Exposed hydrophobic side chains and acidic ones ask different things of a binder: the first favor a close, nonpolar cover, while the second need hydrogen bonds or a positive charge to replace the water they lose. This site mixes the two. It belongs to an SH3b domain-containing protein from Lactobacillus psittaci, and the binder is a nanobody. All structures and binding effects described here are computed, and none has been measured.

Target sequence: MPRFDISVNEILKVTNKQGLKVYSSPNGDGKLTGQVLPYGSSWKVSRELNNGYLWLKVGTNQWIIGYENELNK

Starting nanobody: EVQLVESGGGLVQPGGSLRLSCAASGFTISSYTMAWFRQAPGKEREFVAESRDSGNTHYGASVVGRFTMSRDDSKNTVYLQMNSLRAEDTAVYYCAASSSGFGFNSIDYWGQGTLVTVSS

Predicted complex (target, then binder):
């Protein structure tokens, strides 16, 4: 996958039945915040960043890993 | 066999315009995120534009306001209208398709590329 970092205006629907874990940043020093985006919920995405994994920004210090939304459908 | 075939590349002067096409065969683009990437000599492949199946489009910062991506699902084809071209836009332009969930979890298919040269 090519690396990229783009500003977007998209809606993410959570399709992982276990929800999506939220991280504080998209890099190696990011930590789980303890928030889980519930299955079936919808979230605004303002930034898509691929740095080896696809990361989606849903808020300030709130990032999810995109491929996790392909799991547990 | 799946193919993405780009066309429309060529030599153009700075300030000029080109329109690229990417014809898909072997699959239907309607449920795919379609994208354009480019690669200049000695550089990594760079995101240019994407078109979601929803109709939403997004652009790389270096091309926003100058390039417009569109799709025609009835012709199974996507386009990139490139205006106000600069020398820095010189690259091989690649069409890409992703059926993965939100955004670009992975690229399923790549085209062969079409060369755009911007030179006076």
């Amino acid at each position: 996958m090519p690396r990229f970092d783009i500003s977007v205006n998209e809606i993410l629907k959570v399709t992982n039945k276990q929800g999506l874990k939220v991280y504080s940043s998209p890099n190696g020093d990011g930590k789980l915040t303890g928030q889980v985006l519930p299955y079936g919920s919808s979230w605004k995405v303002s930034r898509e960043l691929n740095n080896g994994y696809l990361w989606l920004k849903v808020g300030t210090n709130q990032w999810i890993i995109g491929y996790e939304n392909e799991l547990n459908k | 066999e799946v193919q993405l075939v780009e066309s429309g590349g060529g030599l153009v002067q700075p300030g000029g315009s080109l329109r690229l096409s990417c014809a898909a065969s072997g699959f239907t683009i309607s449920s795919y995120t379609m994208a354009w990437f480019r690669q200049a000599p000695g550089k990594e492949r760079e995101f240019v534009a994407e078109s979601r199946d929803s109709g939403n489009t997004h652009y790389g910062a270096s091309v926003v306001g100058r390039f417009t991506m569109s799709r025609d699902d009835s012709k199974n084809t996507v386009y990139l209208q490139m205006n106000s071209l600069r020398a820095e836009d010189t690259a091989v332009y690649y069409c890409a398709a992703s059926s993965s969930g939100f955004g670009f979890n992975s690229i399923d298919y790549w085209g062969q590329g079409t060369l755009v040269t911007v030179s006076s």

Residues are numbered sequentially along each chain, without an antibody numbering scheme. At the start, the nanobody's framework lies against the target's P2, F4 and I6, CDR2 faces the acidic E10 and E48, and CDR3 reaches L12, L56 and Y67. Each mutant is built on the incumbent, the best design so far, and compared with it.

## Mutant 1: positions 53, 101 and 105

With D53S in CDR2 and G101Y and N105M in CDR3, predicted affinity rises. G101 offered a backbone hydrogen bond to the target's E70, whereas tyrosine lies against E10 and hydrogen-bonds to it. Methionine gives up asparagine's bond to the target's Y67 backbone but spreads across L54, G66, Y67 and E70. Position 53 has no lasting contact either way. The added coverage plausibly helps, and all three substitutions carry forward.

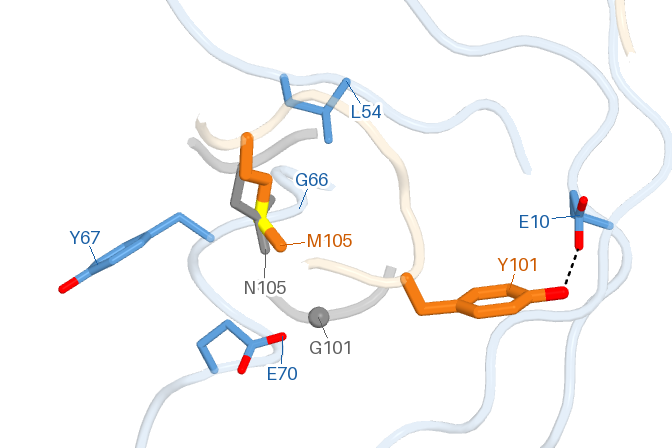
N105M and G101Y near the target's E10, L54 and Y67, with old side chains gray, new ones orange and target residues blue. Each close-up shows one of several predicted models, with close polar atoms joined by dashes; a bond that most other predictions lack is treated as absent in the text.

## Mutant 2: positions 52, 101 and 102

R52L in CDR2, with Y101F and F102M in CDR3, ranks far worse. No reliable pose emerges, so explanations rest on what was removed: arginine's salt bridges to the target's E10 and E48, tyrosine's hydroxyl, and a ring touching L12, V45 and L56.

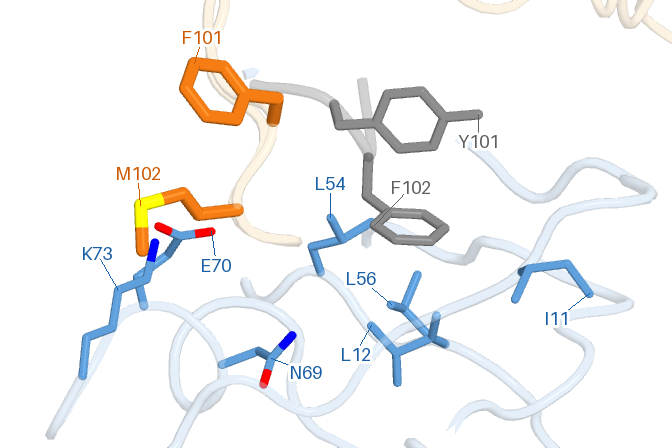
F102M and Y101F overlaid on the earlier pose, near the target's I11, L12 and L56.

## Mutant 3: positions 102, 104 and 106

Computed binding drops sharply with F102L, F104I and S106L, all in CDR3. The old rings covered the target's L12 and L56 (from 102) and M1 and F4 (from 104), while serine only grazed M1. The mutant cannot be placed with confidence, but added aliphatic side chains evidently do not guarantee a fit.

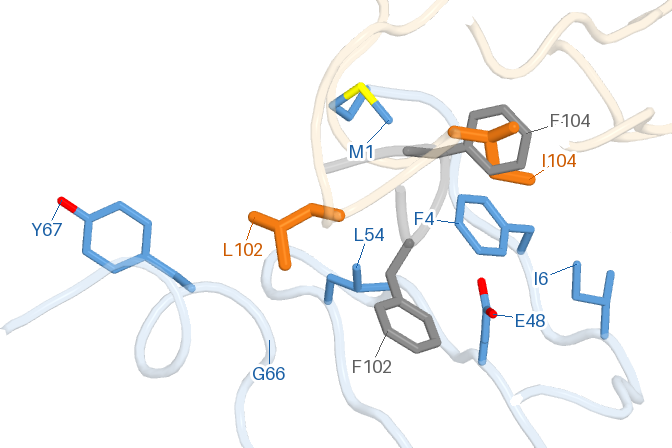
F102L and F104I superimposed on the earlier pose, with the target's M1, F4 and L54.

## Mutant 4: positions 50, 104 and 106

Combining E50D in CDR2 with F104L and S106G in CDR3 gives a mutant predicted to bind more tightly. E50 sat close to the target's E48, and the shorter aspartate, which just brushes I6, probably eases that repulsion. Leucine loses the ring's hold on the target's M1 and F4, and position 106 stays marginal. The binder's H58 also gains a hydrogen bond to the target's E10. This is the new incumbent.

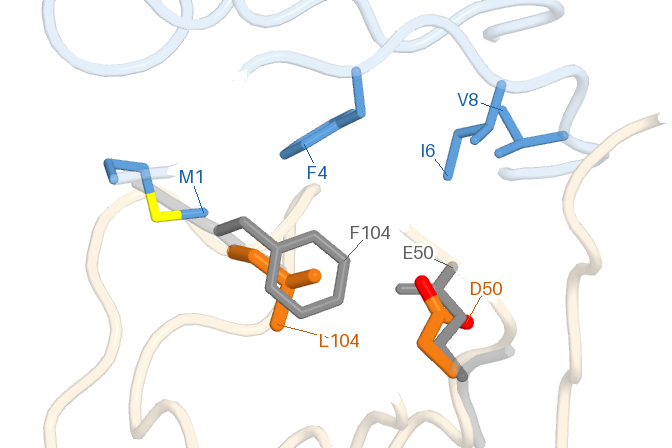
F104L and E50D beside the target's M1, F4 and I6.

## Mutant 5: positions 58 and 105

H58L in CDR2 and M105A in CDR3 are predicted to make binding much weaker. Histidine rested on the target's V8 and hydrogen-bonded to E10, a bond leucine cannot supply. Alanine has little of the reach that brought methionine to the target's Y67. Either loss could matter, and the new pose is uncertain.

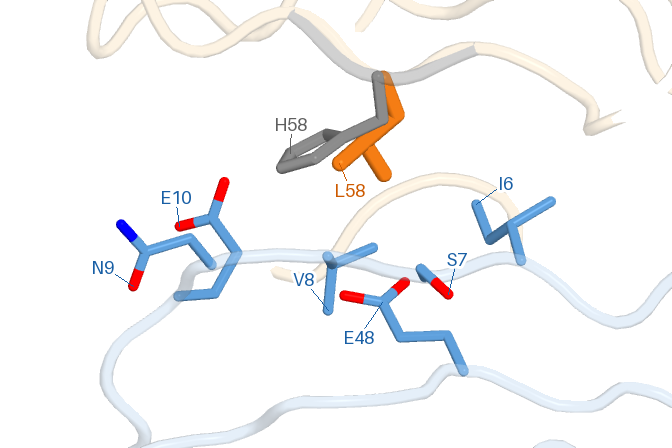
H58L placed on the earlier pose, near the target's V8, N9 and E10.

## Mutant 6: positions 50 and 102

The pair D50F (CDR2) and F102D (CDR3) ranks far worse. There is no dependable model of the complex, but a carboxylate seems ill suited to the old ring's place among the target's L12, V45, L56 and acidic E48. Position 50 also gains considerable bulk near the target's I6.

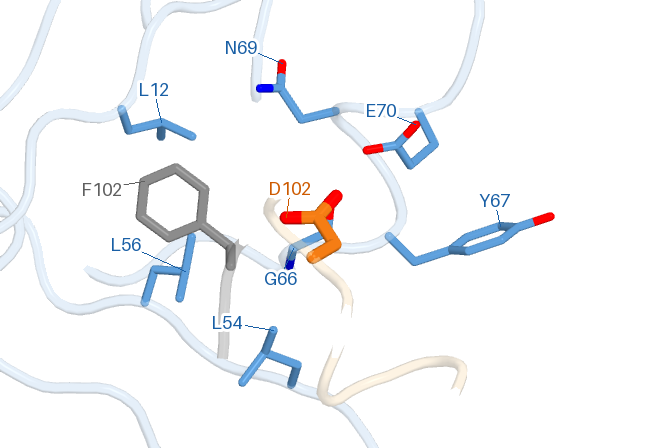
F102D with the target's L12, L54 and L56.

## Mutant 7: positions 56, 102 and 103

Predicted affinity falls steeply with N56Q in CDR2 and F102L and G103N in CDR3. Glutamine still touches the target's E10 but lacks asparagine's hydrogen bond, and the binder's H58 and Y101 lose theirs too, although S54 gains one. Leucine fails to hold the target's L12 and L56, and N103 only skims M1 and L54. Both polar and nonpolar contacts thin out.

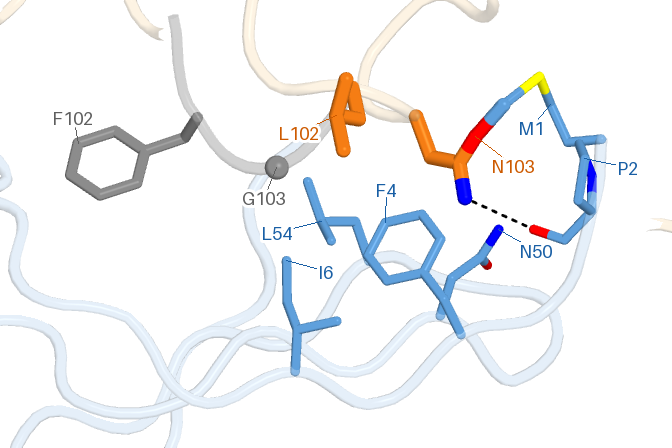
F102L and G103N near the target's F4, I6 and L54, with the old binder overlaid on the new pose.

## Mutant 8: positions 56 and 105

With N56I in CDR2 and M105P in CDR3, the nanobody is predicted to bind far worse. Isoleucine cannot reproduce asparagine's hydrogen bond to the target's E10. Proline replaces the flexible side chain that met Y67 and constrains the backbone. Without a trustworthy pose, these remain possible causes.

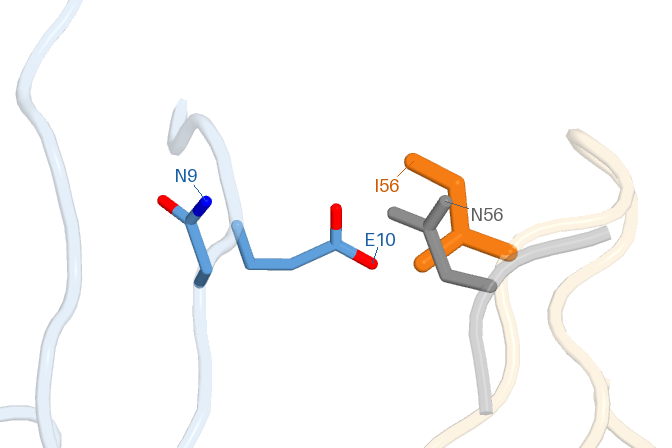
N56I beside the target's N9 and E10.

## Mutant 9: positions 101, 102 and 103

Y101N, F102Y and G103L, consecutive in CDR3, send computed binding far down. The short asparagine hardly reaches the target's E10, which also loses its bond to the binder's H58. Y102 keeps the target's L12 and L56 and bonds to the I11 backbone, while L103 finds F4. These gains apparently cannot offset the losses.

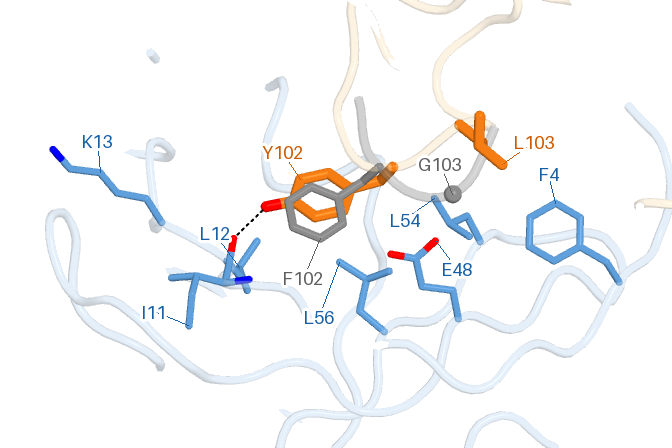
F102Y and G103L among the target's F4, I11, L12 and L56.

## Mutant 10: positions 56, 101 and 102

N56S in CDR2, together with Y101N and F102I in CDR3, ranks much worse. Serine preserves the hydrogen bond to the target's E10, but N101 has no stable contact, and isoleucine merely grazes E48 and L56. The smaller side chains seem to leave this surface poorly covered.

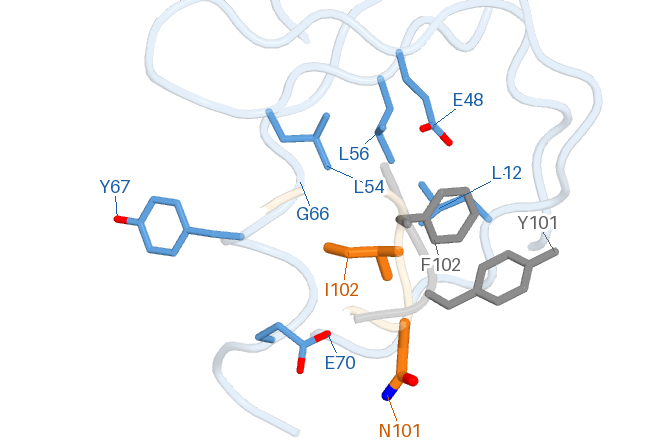
F102I and Y101N near the target's L12, E48 and L56.

## Mutant 11: positions 52 and 101

A large fall in predicted affinity follows R52W in CDR2 and Y101H in CDR3. Tryptophan cannot form arginine's salt bridges with the target's E10 and E48, and histidine may be too short to copy tyrosine's bond to E10. The mutant's placement is too uncertain to check.

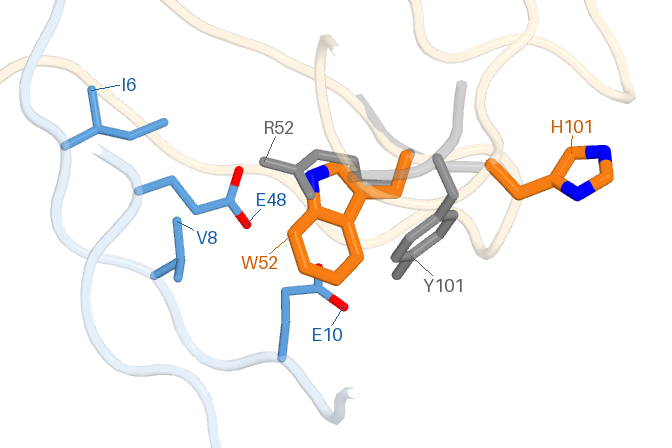
R52W and Y101H mapped onto the earlier pose, with the target's E10 and E48.

## Mutant 12: positions 101, 102 and 104

The CDR3 combination Y101F, F102G and L104V is predicted to bind more weakly. Glycine vacates the hydrophobic patch, and F101 moves from the target's E10 to L56, perhaps compensating in part. V104 lightly touches the target's L54. CDR2 also rearranges: the binder's N56 and H58 release E10, S54 bonds to it, and N56 turns to the target's N9 backbone.

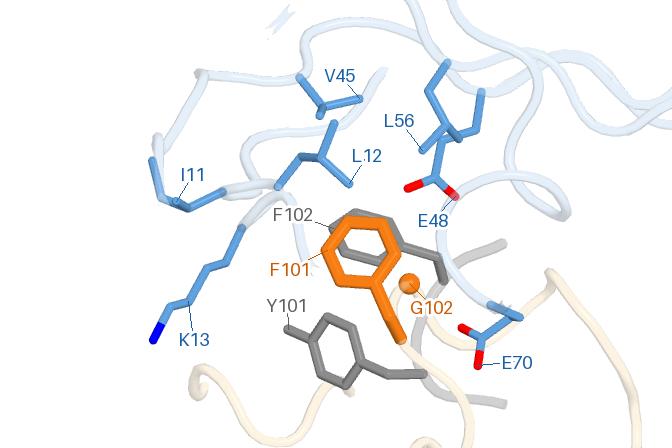
F102G and Y101F near the target's L12, V45 and L56.

## Mutant 13: positions 58, 103 and 105

H58R in CDR2, with G103Y and M105Y in CDR3, ranks far below the incumbent. Arginine might seem a natural partner for the target's E10, but it must also fit histidine's place beside V8. The tyrosines add bulk near the target's L54 and Y67. Crowding is only a guess, since no convincing pose is found.

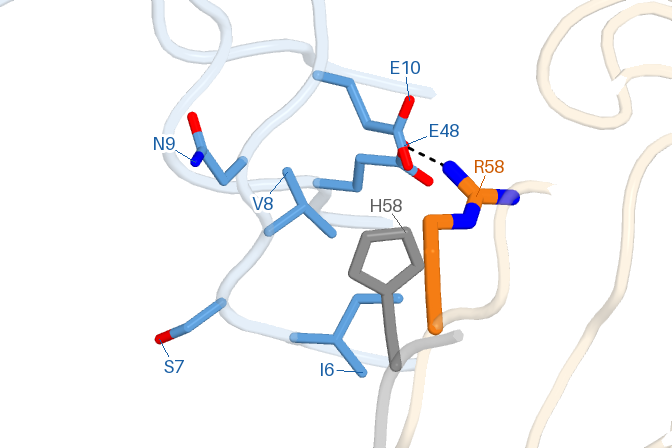
H58R beside the target's V8, E10 and E48.

## Mutant 14: positions 50, 52 and 104

Computed binding goes down with D50R and R52Q in CDR2 and L104V in CDR3. R50 takes over the salt bridge to the target's E48, and valine gains contact with L54, G66, Y67 and E70. However, Q52 scarcely meets E10, the binder's H58 loses its bond there, and F102 slips off the target's L12. Pairing with E48 alone appears insufficient.

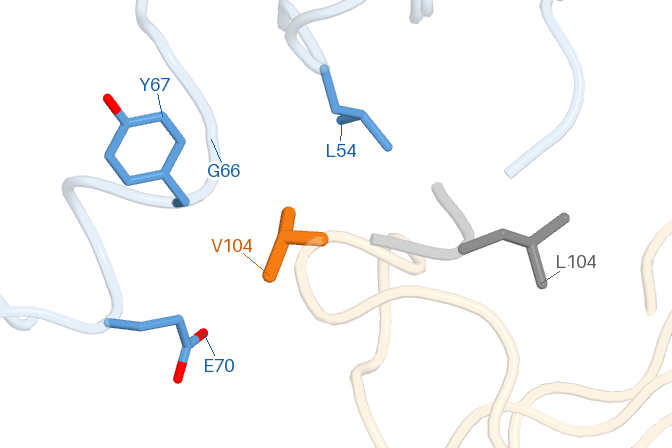
L104V with the target's L54, G66, Y67 and E70, the old binder superimposed on the new pose.

## Mutant 15: positions 102 and 103

F102L and G103Q in CDR3 lower predicted affinity. Leucine again finds no lasting purchase where the ring met the target's L12, V45 and L56. Glutamine, like the glycine before it, only brushes L54. CDR2 rearranges as in mutant 12, so the uncovered patch is a likely cost.

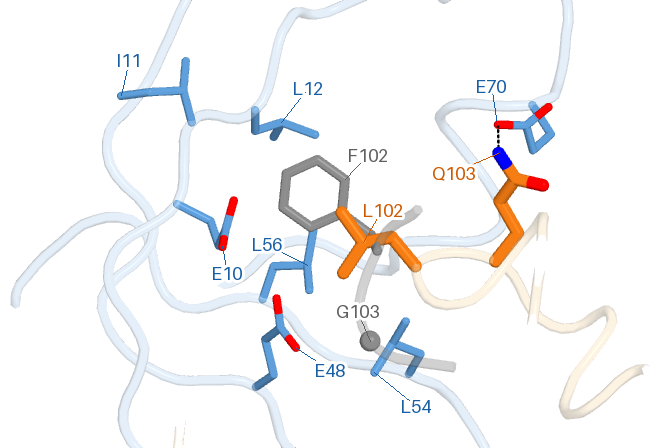
F102L and G103Q near the target's L12, L54 and L56.

## Mutant 16: positions 52, 101 and 103

R52I in CDR2, plus Y101G and G103L in CDR3, ranks worse. Isoleucine touches the target's E10 without balancing its charge, and G101 loses contact. L103 takes the target's L56 as F102 leaves it. The binder's L104 gains a backbone bond to the target's E48, but D50 now lies near that carboxylate, probably repelling it.

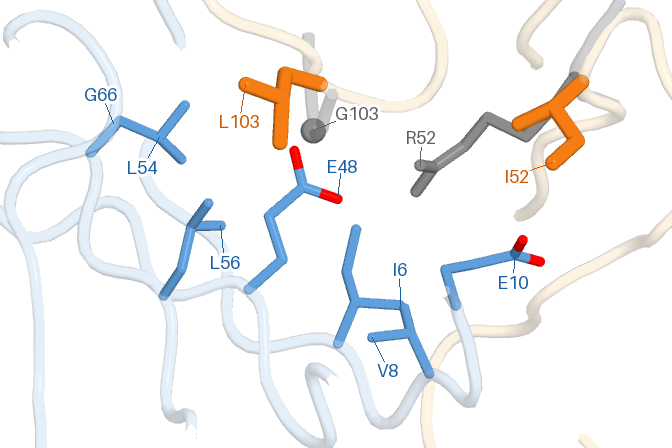
G103L and R52I with the target's E10, E48 and L56.

## Mutant 17: positions 102 and 106

F102P and G106S in CDR3 give a mutant predicted to bind better. Proline keeps the target's L12 and L56, trading E10, V45 and E48 for G66 and N69. Its compact ring may set the loop's shape while supplying a nonpolar surface. The restored serine still only skims the target's M1, though its contribution is not isolated. CDR2 rearranges as in mutants 12 and 15, so that shift alone is unlikely to explain the gain. Both substitutions are kept.

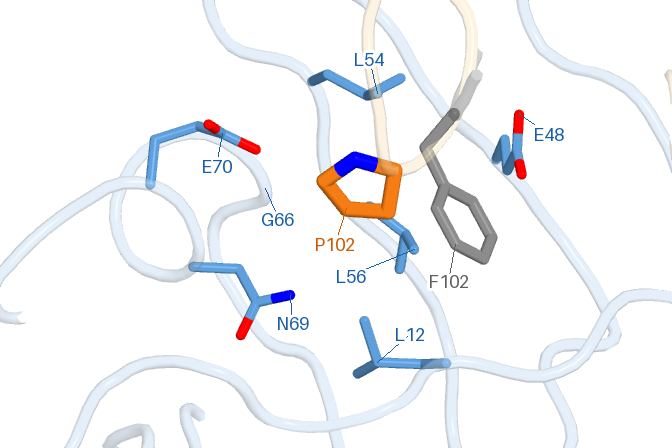
F102P among the target's L12, L56, G66 and N69.

## What the target wants

Mutant 17 is the best design overall, with a confidently modelled interface, and ranks far better than the start. It carries E50D, D53S, G101Y, F102P, F104L and N105M.

Final nanobody: EVQLVESGGGLVQPGGSLRLSCAASGFTISSYTMAWFRQAPGKEREFVADSRSSGNTHYGASVVGRFTMSRDDSKNTVYLQMNSLRAEDTAVYYCAASSSYPGLMSIDYWGQGTLVTVSS

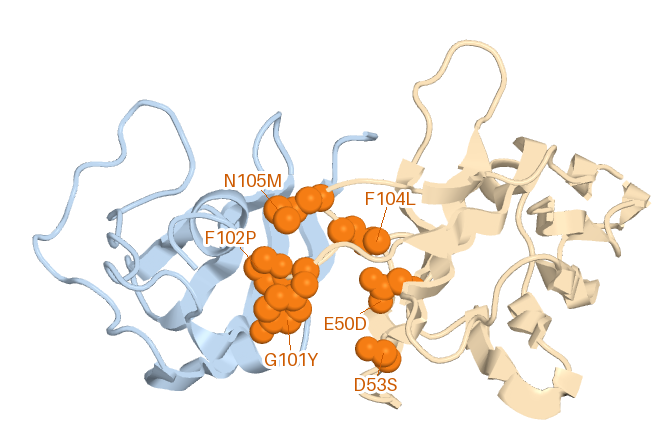
The final complex, target pale blue and binder pale orange, with side chains that differ from the start as orange spheres.

Because substitutions came in groups, the lessons for individual positions are inferences. The predictions favor a polar CDR2: R52 pairs with the target's E48, S54 bonds to E10, and N56 and H58 bond to the N9 backbone. Near E48, the shorter aspartate appears preferable to glutamate at binder position 50.

In CDR3, they favor tyrosine at 101, which ends up bonding to the target's I11 and K13 backbone. Position 102 needs to cover the target's L12 and L56, as phenylalanine and proline do. Glycine stays at 103, L104 settles against the target's F4, and flexible M105 spans L54, G66 and Y67. The framework's F37, R45, F47 and W110 hold the target's P2, F4 and I6.

The predictions argue against stripping the charge from binder position 52, replacing the hydrogen-bonding residues at 56 and 58 with hydrophobic ones, enlarging 103, or putting an acid, leucine or isoleucine at 102.